# Nanobody substitutions against a DUF3006 domain-containing protein

The target was a DUF3006 domain-containing protein.

Target sequence: MKSYMTIDRIEGKFAICELEFISTEQSAEVDYWERDTEMIDVPTAMLKDPEQGDVFMVEHEKETLYRIYGKDNEEKRRRIEALKAIMG

Starting nanobody, numbered sequentially rather than by an antibody scheme: EVQLVESGGGLVQAGGSLRLSCAASGFTLSDYFITWYRQAPGKEREWVAAISRDGRLIYADSVKGRFTISRDNSKNTVYLQMNSLKPEDTAVYYCNVLAGPDSPTDDEYWGQGTQVTVSS

Modelled complex:
């Protein structure tokens, strides 16, 4: 399953990430702040230039990550705009 | 004293298999995030497989379905089973051990590496 993984924060040599359990195709139908997630620790060395708030696309089955894609800056922008709309 | 010792490398023909071991002494492997890296001549070092403290597995796309990482806590050892080997897998393989973000230390350990050579 291809899903989004978002960096909550960087702690030392790890990115503390939220792994989403719905597919990227289904993500447009569910508010991202209401999705089921699991917090996982990923070494920053496995990610390209990770920063807080970055959105990565990943492929996983259950608890196994099979692929970490690059950043999805379009999805990051969509999420930032969605948050501004509800805080406004 | 803290040590990581890789073993199991060697020369194998394409399509063959090897099992690498990373044996730890001086600390408990299951308390750490463990990653196998490799570095081919003229290339940057790259990660290939990892196992988290709670057993979550991560694989690079290039080895998915061919390599399997596992941990034997009774032997304080991590394994990399490499099947269907290709000449592109030729590299020095390194075991990396990294303390978690909740650890009071920034401990990181590397083994010395074991050479894997896959002939065509």
């Amino acid at each position: 399953m291809k899903s989004y993984m978002t960096i909550d924060r960087i702690e030392g040599k790890f990115a503390i990430c939220e792994l989403e359990f719905i597919s990227t195709e289904q993500s447009a139908e569910v508010d991202y702040w209401e999705r089921d997630t699991e917090m996982i620790d990923v070494p920053t060395a496995m990610l390209k230039d990770p920063e807080q708030g970055d959105v990565f696309m990943v492929e996983h089955e259950k608890e196994t990550l099979y692929r970490i894609y690059g950043k999805d800056n379009e999805e990051k922008r969509r999420r930032i705009e969605a948050l501004k709309a509800i805080m406004g | 004293e803290v040590q990581l010792v890789e073993s199991g490398g060697g020369l194998v023909q394409a399509g063959g298999s090897l099992r690498l071991s990373c044996a730890a002494s001086g600390f408990t492997l299951s308390d750490y995030f463990i990653t196998w890296y490799r570095q081919a001549p003229g290339k940057e070092r790259e990660w290939v497989a990892a196992i988290s403290r709670d057993g979550r597995l991560i694989y690079a796309d290039s080895v998915k379905g061919r390599f399997t990482i596992s941990r034997d806590n009774s032997k304080n050892t991590v394994y990399l089973q490499m099947n269907s080997l290709k000449p592109e897998d030729t590299a020095v393989y390194y075991c990396n051990v990294l303390a978690g973000p909740d650890s009071p230390t920034d401990d990181e350990y590397w083994g010395q590496g074991t050479q894997v050579t896959v002939s065509s």

All the structures and effects on binding described here came from computational prediction, and none was measured in a laboratory.

1. With the starting design as the reference, the first variant made the substitution T35->F in the binder's CDR1, which was computed to be unfavorable. The threonine had rested against target M46. With phenylalanine, the binder could not be placed reliably on the target, so there were no new contacts to read. The ring may have been too large for the space beside the methionine. T35 stayed.

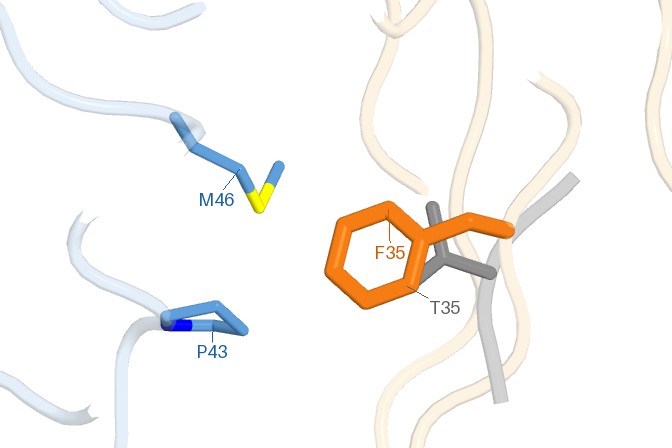
Binder T35->F beside target P43 and M46, with the old side chain in gray, the new one in orange and target residues in blue. In every panel, a dashed line is a polar contact in that particular model; the discussion ignores those that don't recur across predictions.

2. Together, F33->Q in CDR1 and I58->V in CDR2 were predicted to diminish binding sharply. In the reference, F33 lay against target F14, P43 and M46, and I58 against target M46 and L65. The variant gave no trustworthy complex. Both substitutions took nonpolar surface away from a hydrophobic patch, a plausible cause, although their shares could not be separated. Neither was kept.

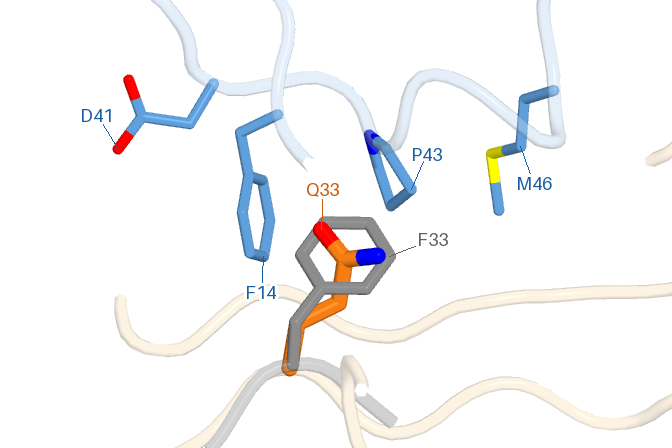
F33->Q near target F14, D41, P43 and M46, with the variant overlaid on the reference pose.

3. The CDR2 substitution R56->E was expected to reduce affinity. The arginine had formed a salt bridge with target E38, leaned on I40 and E63, and hydrogen-bonded to the E63 backbone. The variant's placement was uncertain, but a glutamate here would bring negative charge toward two acidic target residues, so repulsion was a reasonable inference. The reference stood.

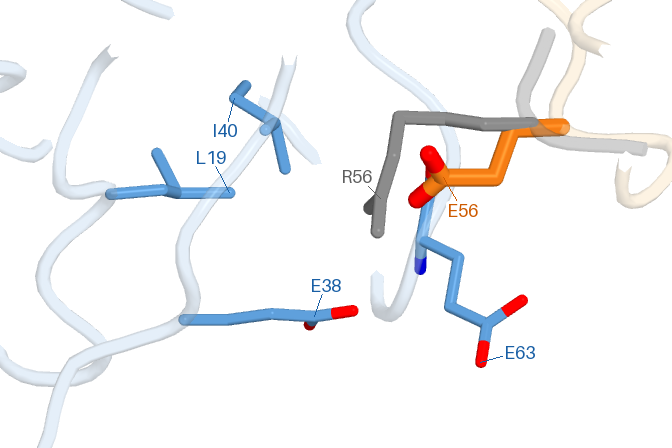
R56->E near target L19, E38, I40 and E63, with the variant superimposed on the reference pose.

4. The next variant paired R56->S with L57->H in CDR2 and was computed to be unfavorable. Serine only grazed target E63 and T64, and the bridge to E38 was gone. Binder positions 57 and 59 both lost their backbone hydrogen bonds with target L65, and binder Y59 left target Y66. Binder A50 gained contact with target M46, but overall CDR2 seemed to have loosened from the target strand it had paired with. The pair was dropped.

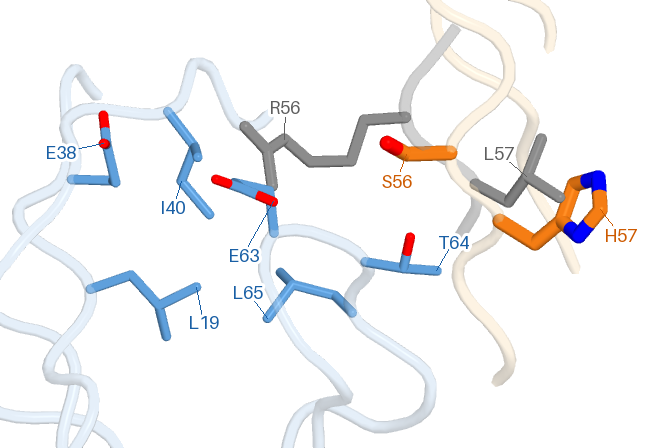
R56->S and L57->H alongside target L19, E38, I40, E63, T64 and L65.

5. Combining R53->A in CDR2 with L98->I in CDR3 left predicted binding about the same. Alanine gave up the salt bridge to target D41 and found no lasting replacement. Isoleucine kept leucine's contacts with target K13 and F14 but not P43, while binder E108 settled against K13. The D41 bridge therefore looked dispensable, unless the two substitutions had offset each other. Neither was carried forward.

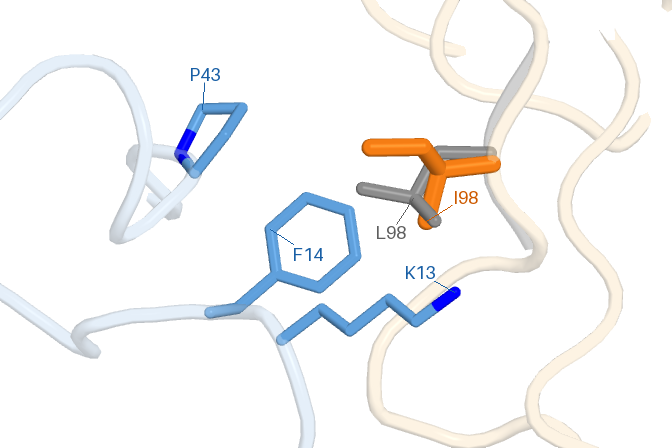
L98->I with target K13, F14 and P43.

6. A50->P, at the start of CDR2, was predicted to diminish binding. Alanine had only brushed target M46, and the proline variant had no dependable binding geometry. So faint a contact did not explain the result. Proline restricts the backbone and lacks an amide hydrogen, so it may have disturbed the nanobody's own strand. The reference was unchanged.

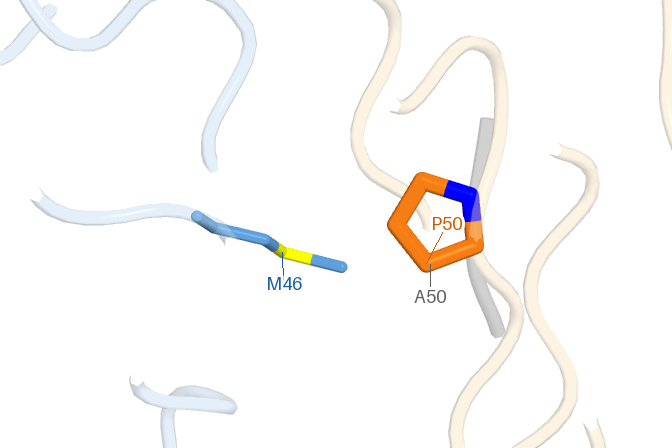
A50->P next to target M46.

7. In CDR3, P101->G was computed to be roughly neutral. Proline had sat against target F14, I16 and D41, whereas glycine made no persistent contact. These interactions apparently contributed little, a reminder that a residue can lie in an interface without carrying much of it. The proline remained in the reference.

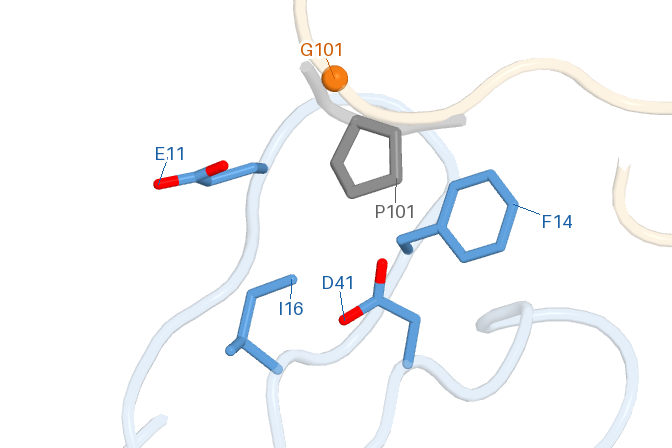
P101->G with target E11, F14, I16 and D41.

8. A variant carrying I58->H in CDR2 and L98->G in CDR3 was expected to reduce affinity greatly. I58 had covered target M46 and L65, and L98 had met target K13, F14 and P43. No reliable arrangement emerged for the variant. A polar ring at one site and no side chain at the other probably weakened hydrophobic contact, though either substitution could have dominated. Both were discarded.

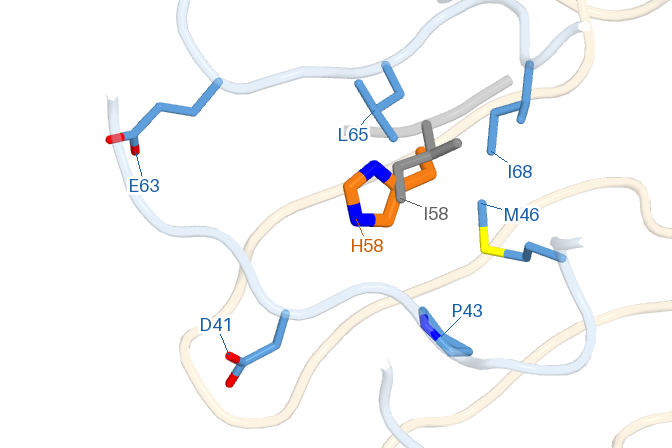
I58->H among target D41, P43, M46, E63, L65 and I68.

9. With L57->R in CDR2 and G100->S in CDR3, predicted affinity was essentially unchanged. Arginine preserved the backbone hydrogen bond to target L65, an interaction that needs no particular side chain, and serine skimmed target F14 as glycine had. Elsewhere, binder F33 lost target M46, R53 lost its bridge to target D41, and Y59 lost target Y66, while binder D61 approached the like-charged target E59. The contacts did not explain why this cost so little. The reference stayed.

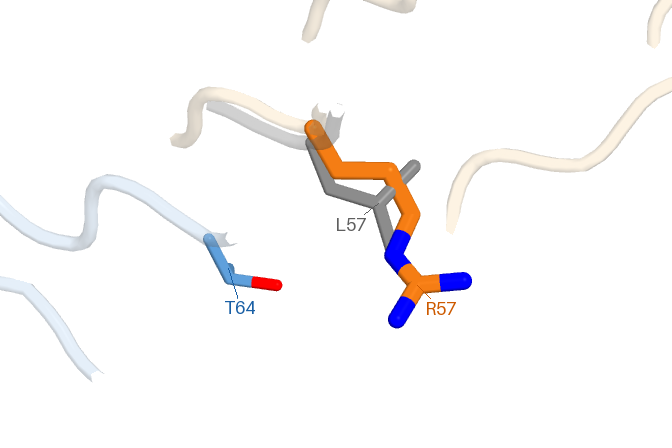
L57->R beside target T64.

10. I58->M in CDR2 was expected to have little effect on affinity. Methionine reached the same target residues as isoleucine, M46 and L65, and binder D61 again came close to the negative charge of target E59. The site seemed to accept a different shape as long as the side chain remained hydrophobic and similar in size. Isoleucine was retained.

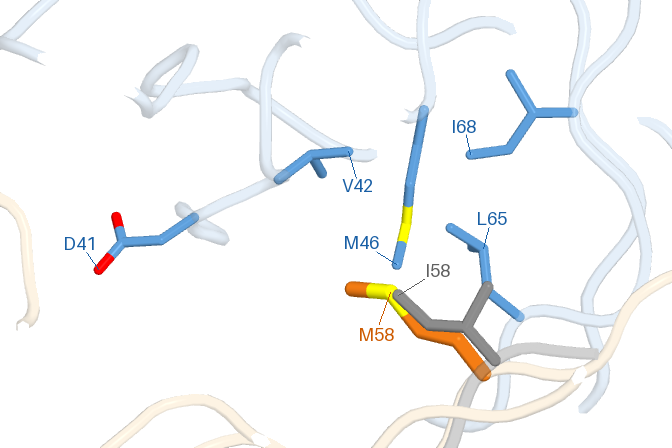
I58->M among target D41, V42, M46, L65 and I68.

11. On its own, the CDR3 substitution L98->Y was computed to be strongly unfavorable. Leucine had nestled among target K13, F14 and P43, and with tyrosine the prediction could not settle on a complex. Since a variant with isoleucine here had been tolerated, the likely problem was a rigid, hydroxyl-bearing ring in a space suited to a smaller aliphatic group. L98 stayed.

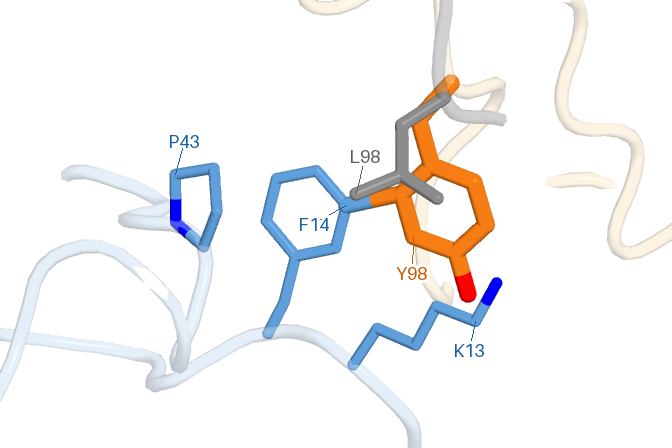
L98->Y with target K13, F14 and P43.

12. Two CDR3 substitutions, L98->F and G100->F, were together predicted to diminish binding. Both original residues had bordered target F14, leucine closely and glycine only lightly. The variant's position on the target was unresolved. Crowding around F14 would fit the tyrosine result, but the loss could not be assigned to either ring alone. Neither was adopted.

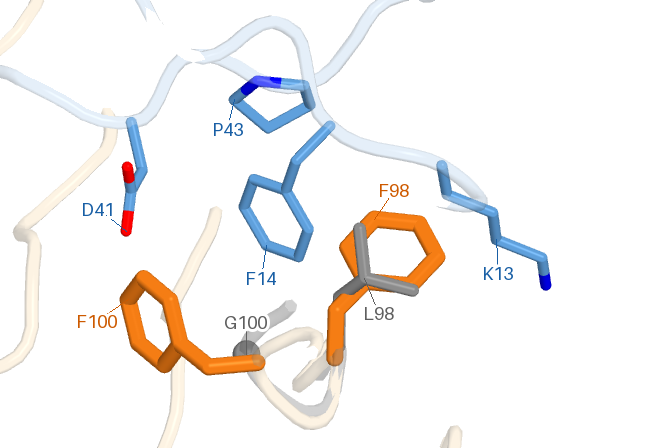
L98->F and G100->F near target K13, F14, D41 and P43.

13. The adjacent CDR2 substitutions L57->G and I58->K were expected to reduce affinity severely. In the reference, the L57 backbone bonded to target L65 while I58 lay on target M46 and L65. The variant yielded no credible placement. Lysine may have forced a charge into that nonpolar patch, and glycine may have made the paired strand too flexible. Both were set aside.

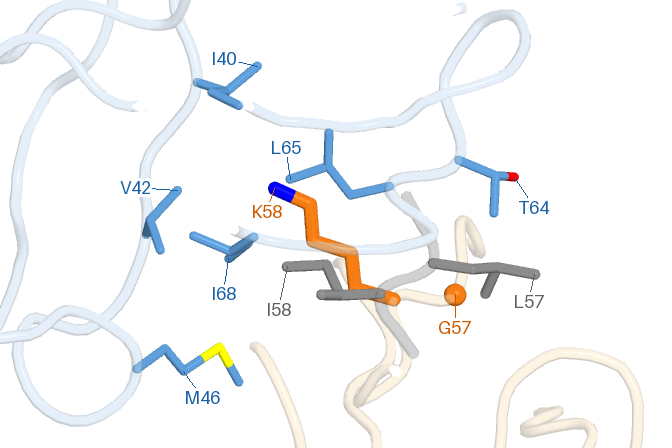
L57->G and I58->K near target I40, V42, M46, T64, L65 and I68, with the variant overlaid on the reference pose.

14. R56->K in CDR2 was predicted to boost binding. Lysine kept the salt bridge with target E38 and the contacts with I40 and E63. It also lay closely along E38, and its hydrogen bond went to the backbone of target M39 instead of E63. Read with the glutamate and serine variants, this suggested that the site favored a positive charge and that lysine's compact tip fitted better than arginine's broad one. This variant became the reference.

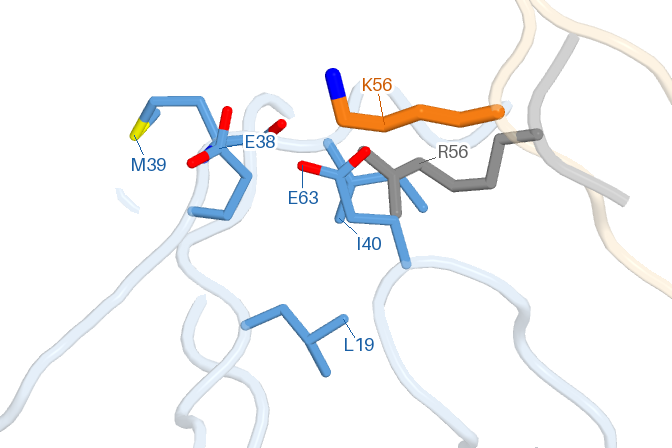
R56->K with target L19, E38, M39, I40 and E63.

15. F33->H in CDR1, combined with K56->R in CDR2, was computed to be highly unfavorable. Histidine still met target F14 and P43 but lost M46. Arginine kept the bridge to target E38, without lysine's bond to the M39 backbone or its contact with E63. Undoing the previous gain presumably explained part of the decline, and a more polar ring on the hydrophobic patch may have added to it. The reference kept F33 and K56.

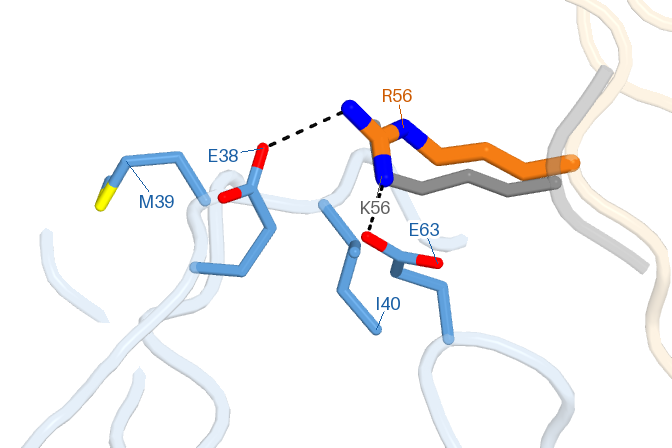
K56->R with target E38, M39, I40 and E63.

16. The CDR3 substitution L98->W was predicted to diminish binding greatly. In the current reference, leucine contacted target K13 and F14, but the tryptophan variant could not be positioned with any certainty. Every variant with an aromatic residue at 98 had now fared poorly, which strengthened the inference that room there was limited. Leucine was kept.

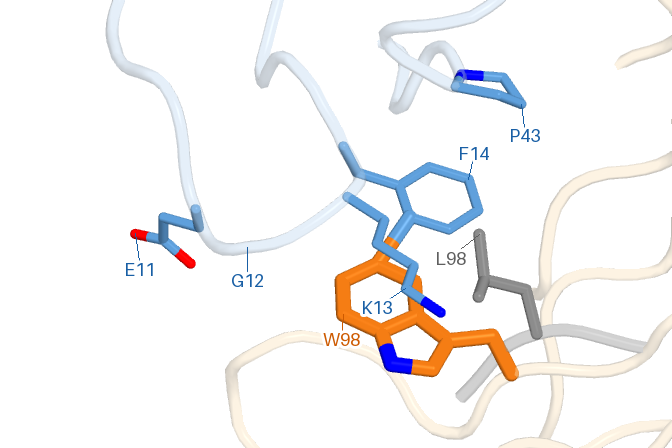
L98->W near target E11, G12, K13, F14 and P43.

17. Making both K56->L and I58->S in CDR2 was expected to reduce affinity by a wide margin. Leucine could form neither the salt bridge to target E38 nor the hydrogen bond to M39, and it lay against target T64 and L65 instead. Where isoleucine had fitted against target V42, M46 and L65, serine scarcely reached the last two. The variant had thus given up a charged anchor and a hydrophobic one at once, and either could have mattered more. It was not retained.

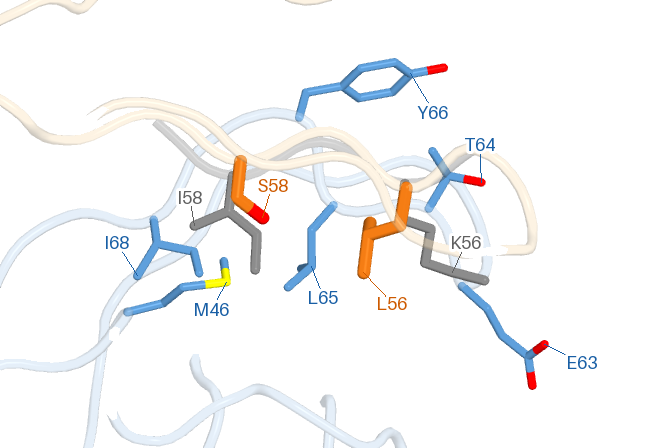
K56->L and I58->S near target M46, E63, T64, L65, Y66 and I68, with the reference binder overlaid on the variant's pose.

18. A variant carrying A50->Y in CDR2 and E108->D in CDR3 was expected to enhance affinity. Alanine had hardly reached target M46, whereas tyrosine lay against P43 and M46 and hydrogen-bonded to the target backbone at D41. Aspartate preserved the salt bridge with target K13. Meanwhile, binder F33 lost target P43, L98 lost target K13, and D61 lost its bridge to target R67. The contacts suggested that tyrosine filled unused space, but neither substitution was tested alone. Both entered the reference, joining K56.

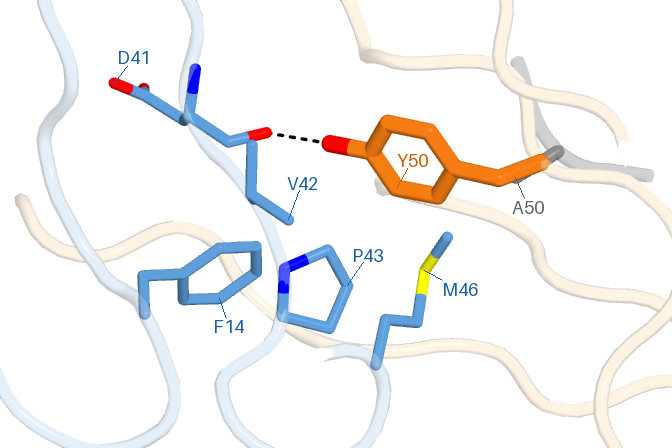
A50->Y with target F14, D41, V42, P43 and M46.

19. In CDR2, Y59->G was computed to be unfavorable. Glycine maintained the backbone hydrogen bond with target L65 but lost the ring's contacts with target T64 and Y66. Binder K56 also lost its bond to target M39, and binder K64 its contact with target Y66. A new contact from binder I58 to target I68 and a restored bridge from binder D61 to target R67 did not compensate. The ring probably helped seat CDR2 along the target strand, and Y59 stayed.

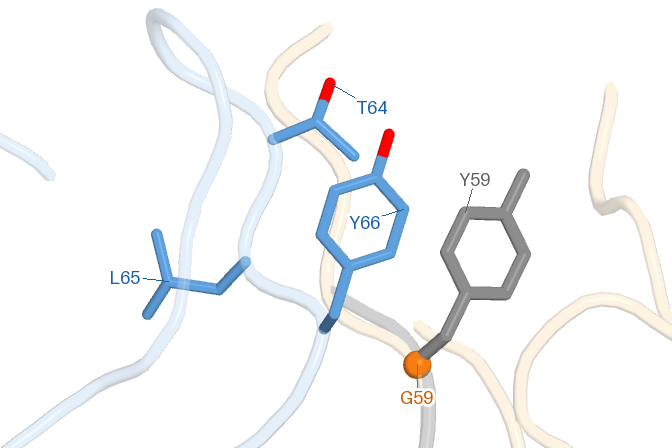
Y59->G beside target T64, L65 and Y66.

The best design overall was variant 18, which differed from the start by A50->Y, R56->K and E108->D. Together these substitutions were predicted to boost binding greatly, and the interface was modelled with confidence.

Final sequence: EVQLVESGGGLVQAGGSLRLSCAASGFTLSDYFITWYRQAPGKEREWVAYISRDGKLIYADSVKGRFTISRDNSKNTVYLQMNSLKPEDTAVYYCNVLAGPDSPTDDDYWGQGTQVTVSS

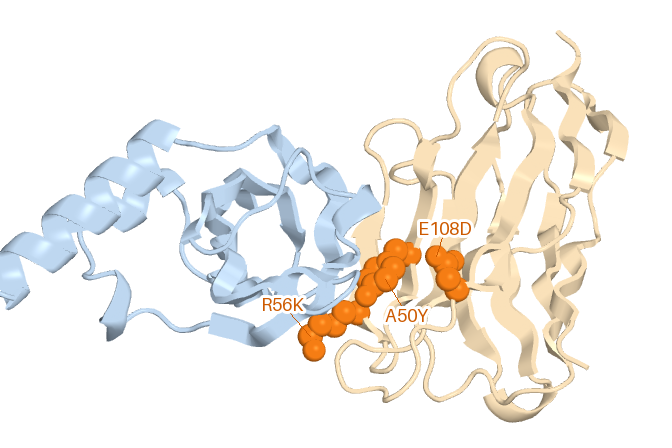
The whole final complex, with the target in pale blue, the binder in pale orange and the side chains that differ from the start as orange spheres.

What did this target want from a binder? The predictions favored well-fitted hydrophobic cover over target F14, P43, M46 and L65. In the binder, that meant phenylalanine at 33, isoleucine or methionine at 58, and a medium aliphatic residue such as leucine or isoleucine at 98. The best design also had tyrosine at 50, which combined nonpolar contact with a hydrogen bond to the target's D41 backbone. Framework W47 touched target M46 as well, but was never varied.

They also favored a CDR2 paired with the target strand at L65, through the backbones of binder positions 57 and 59. Leucine or arginine at 57 preserved that pairing, while 59 did better with its tyrosine ring against target T64 and Y66. Binder position 56 called for a positive charge facing target E38, preferably lysine. Either acidic residue at binder 108 bridged to target K13, although the need for that charge went untested. The contacts of binder R53 and P101 appeared to matter less.

The predictions argued against aromatic rings at binder position 98, phenylalanine at 35, proline at 50, glycine at 59 and a negative charge at 56. On the evidence of paired substitutions only, they also argued against neutral residues at 56 and polar or charged ones at 33 and 58.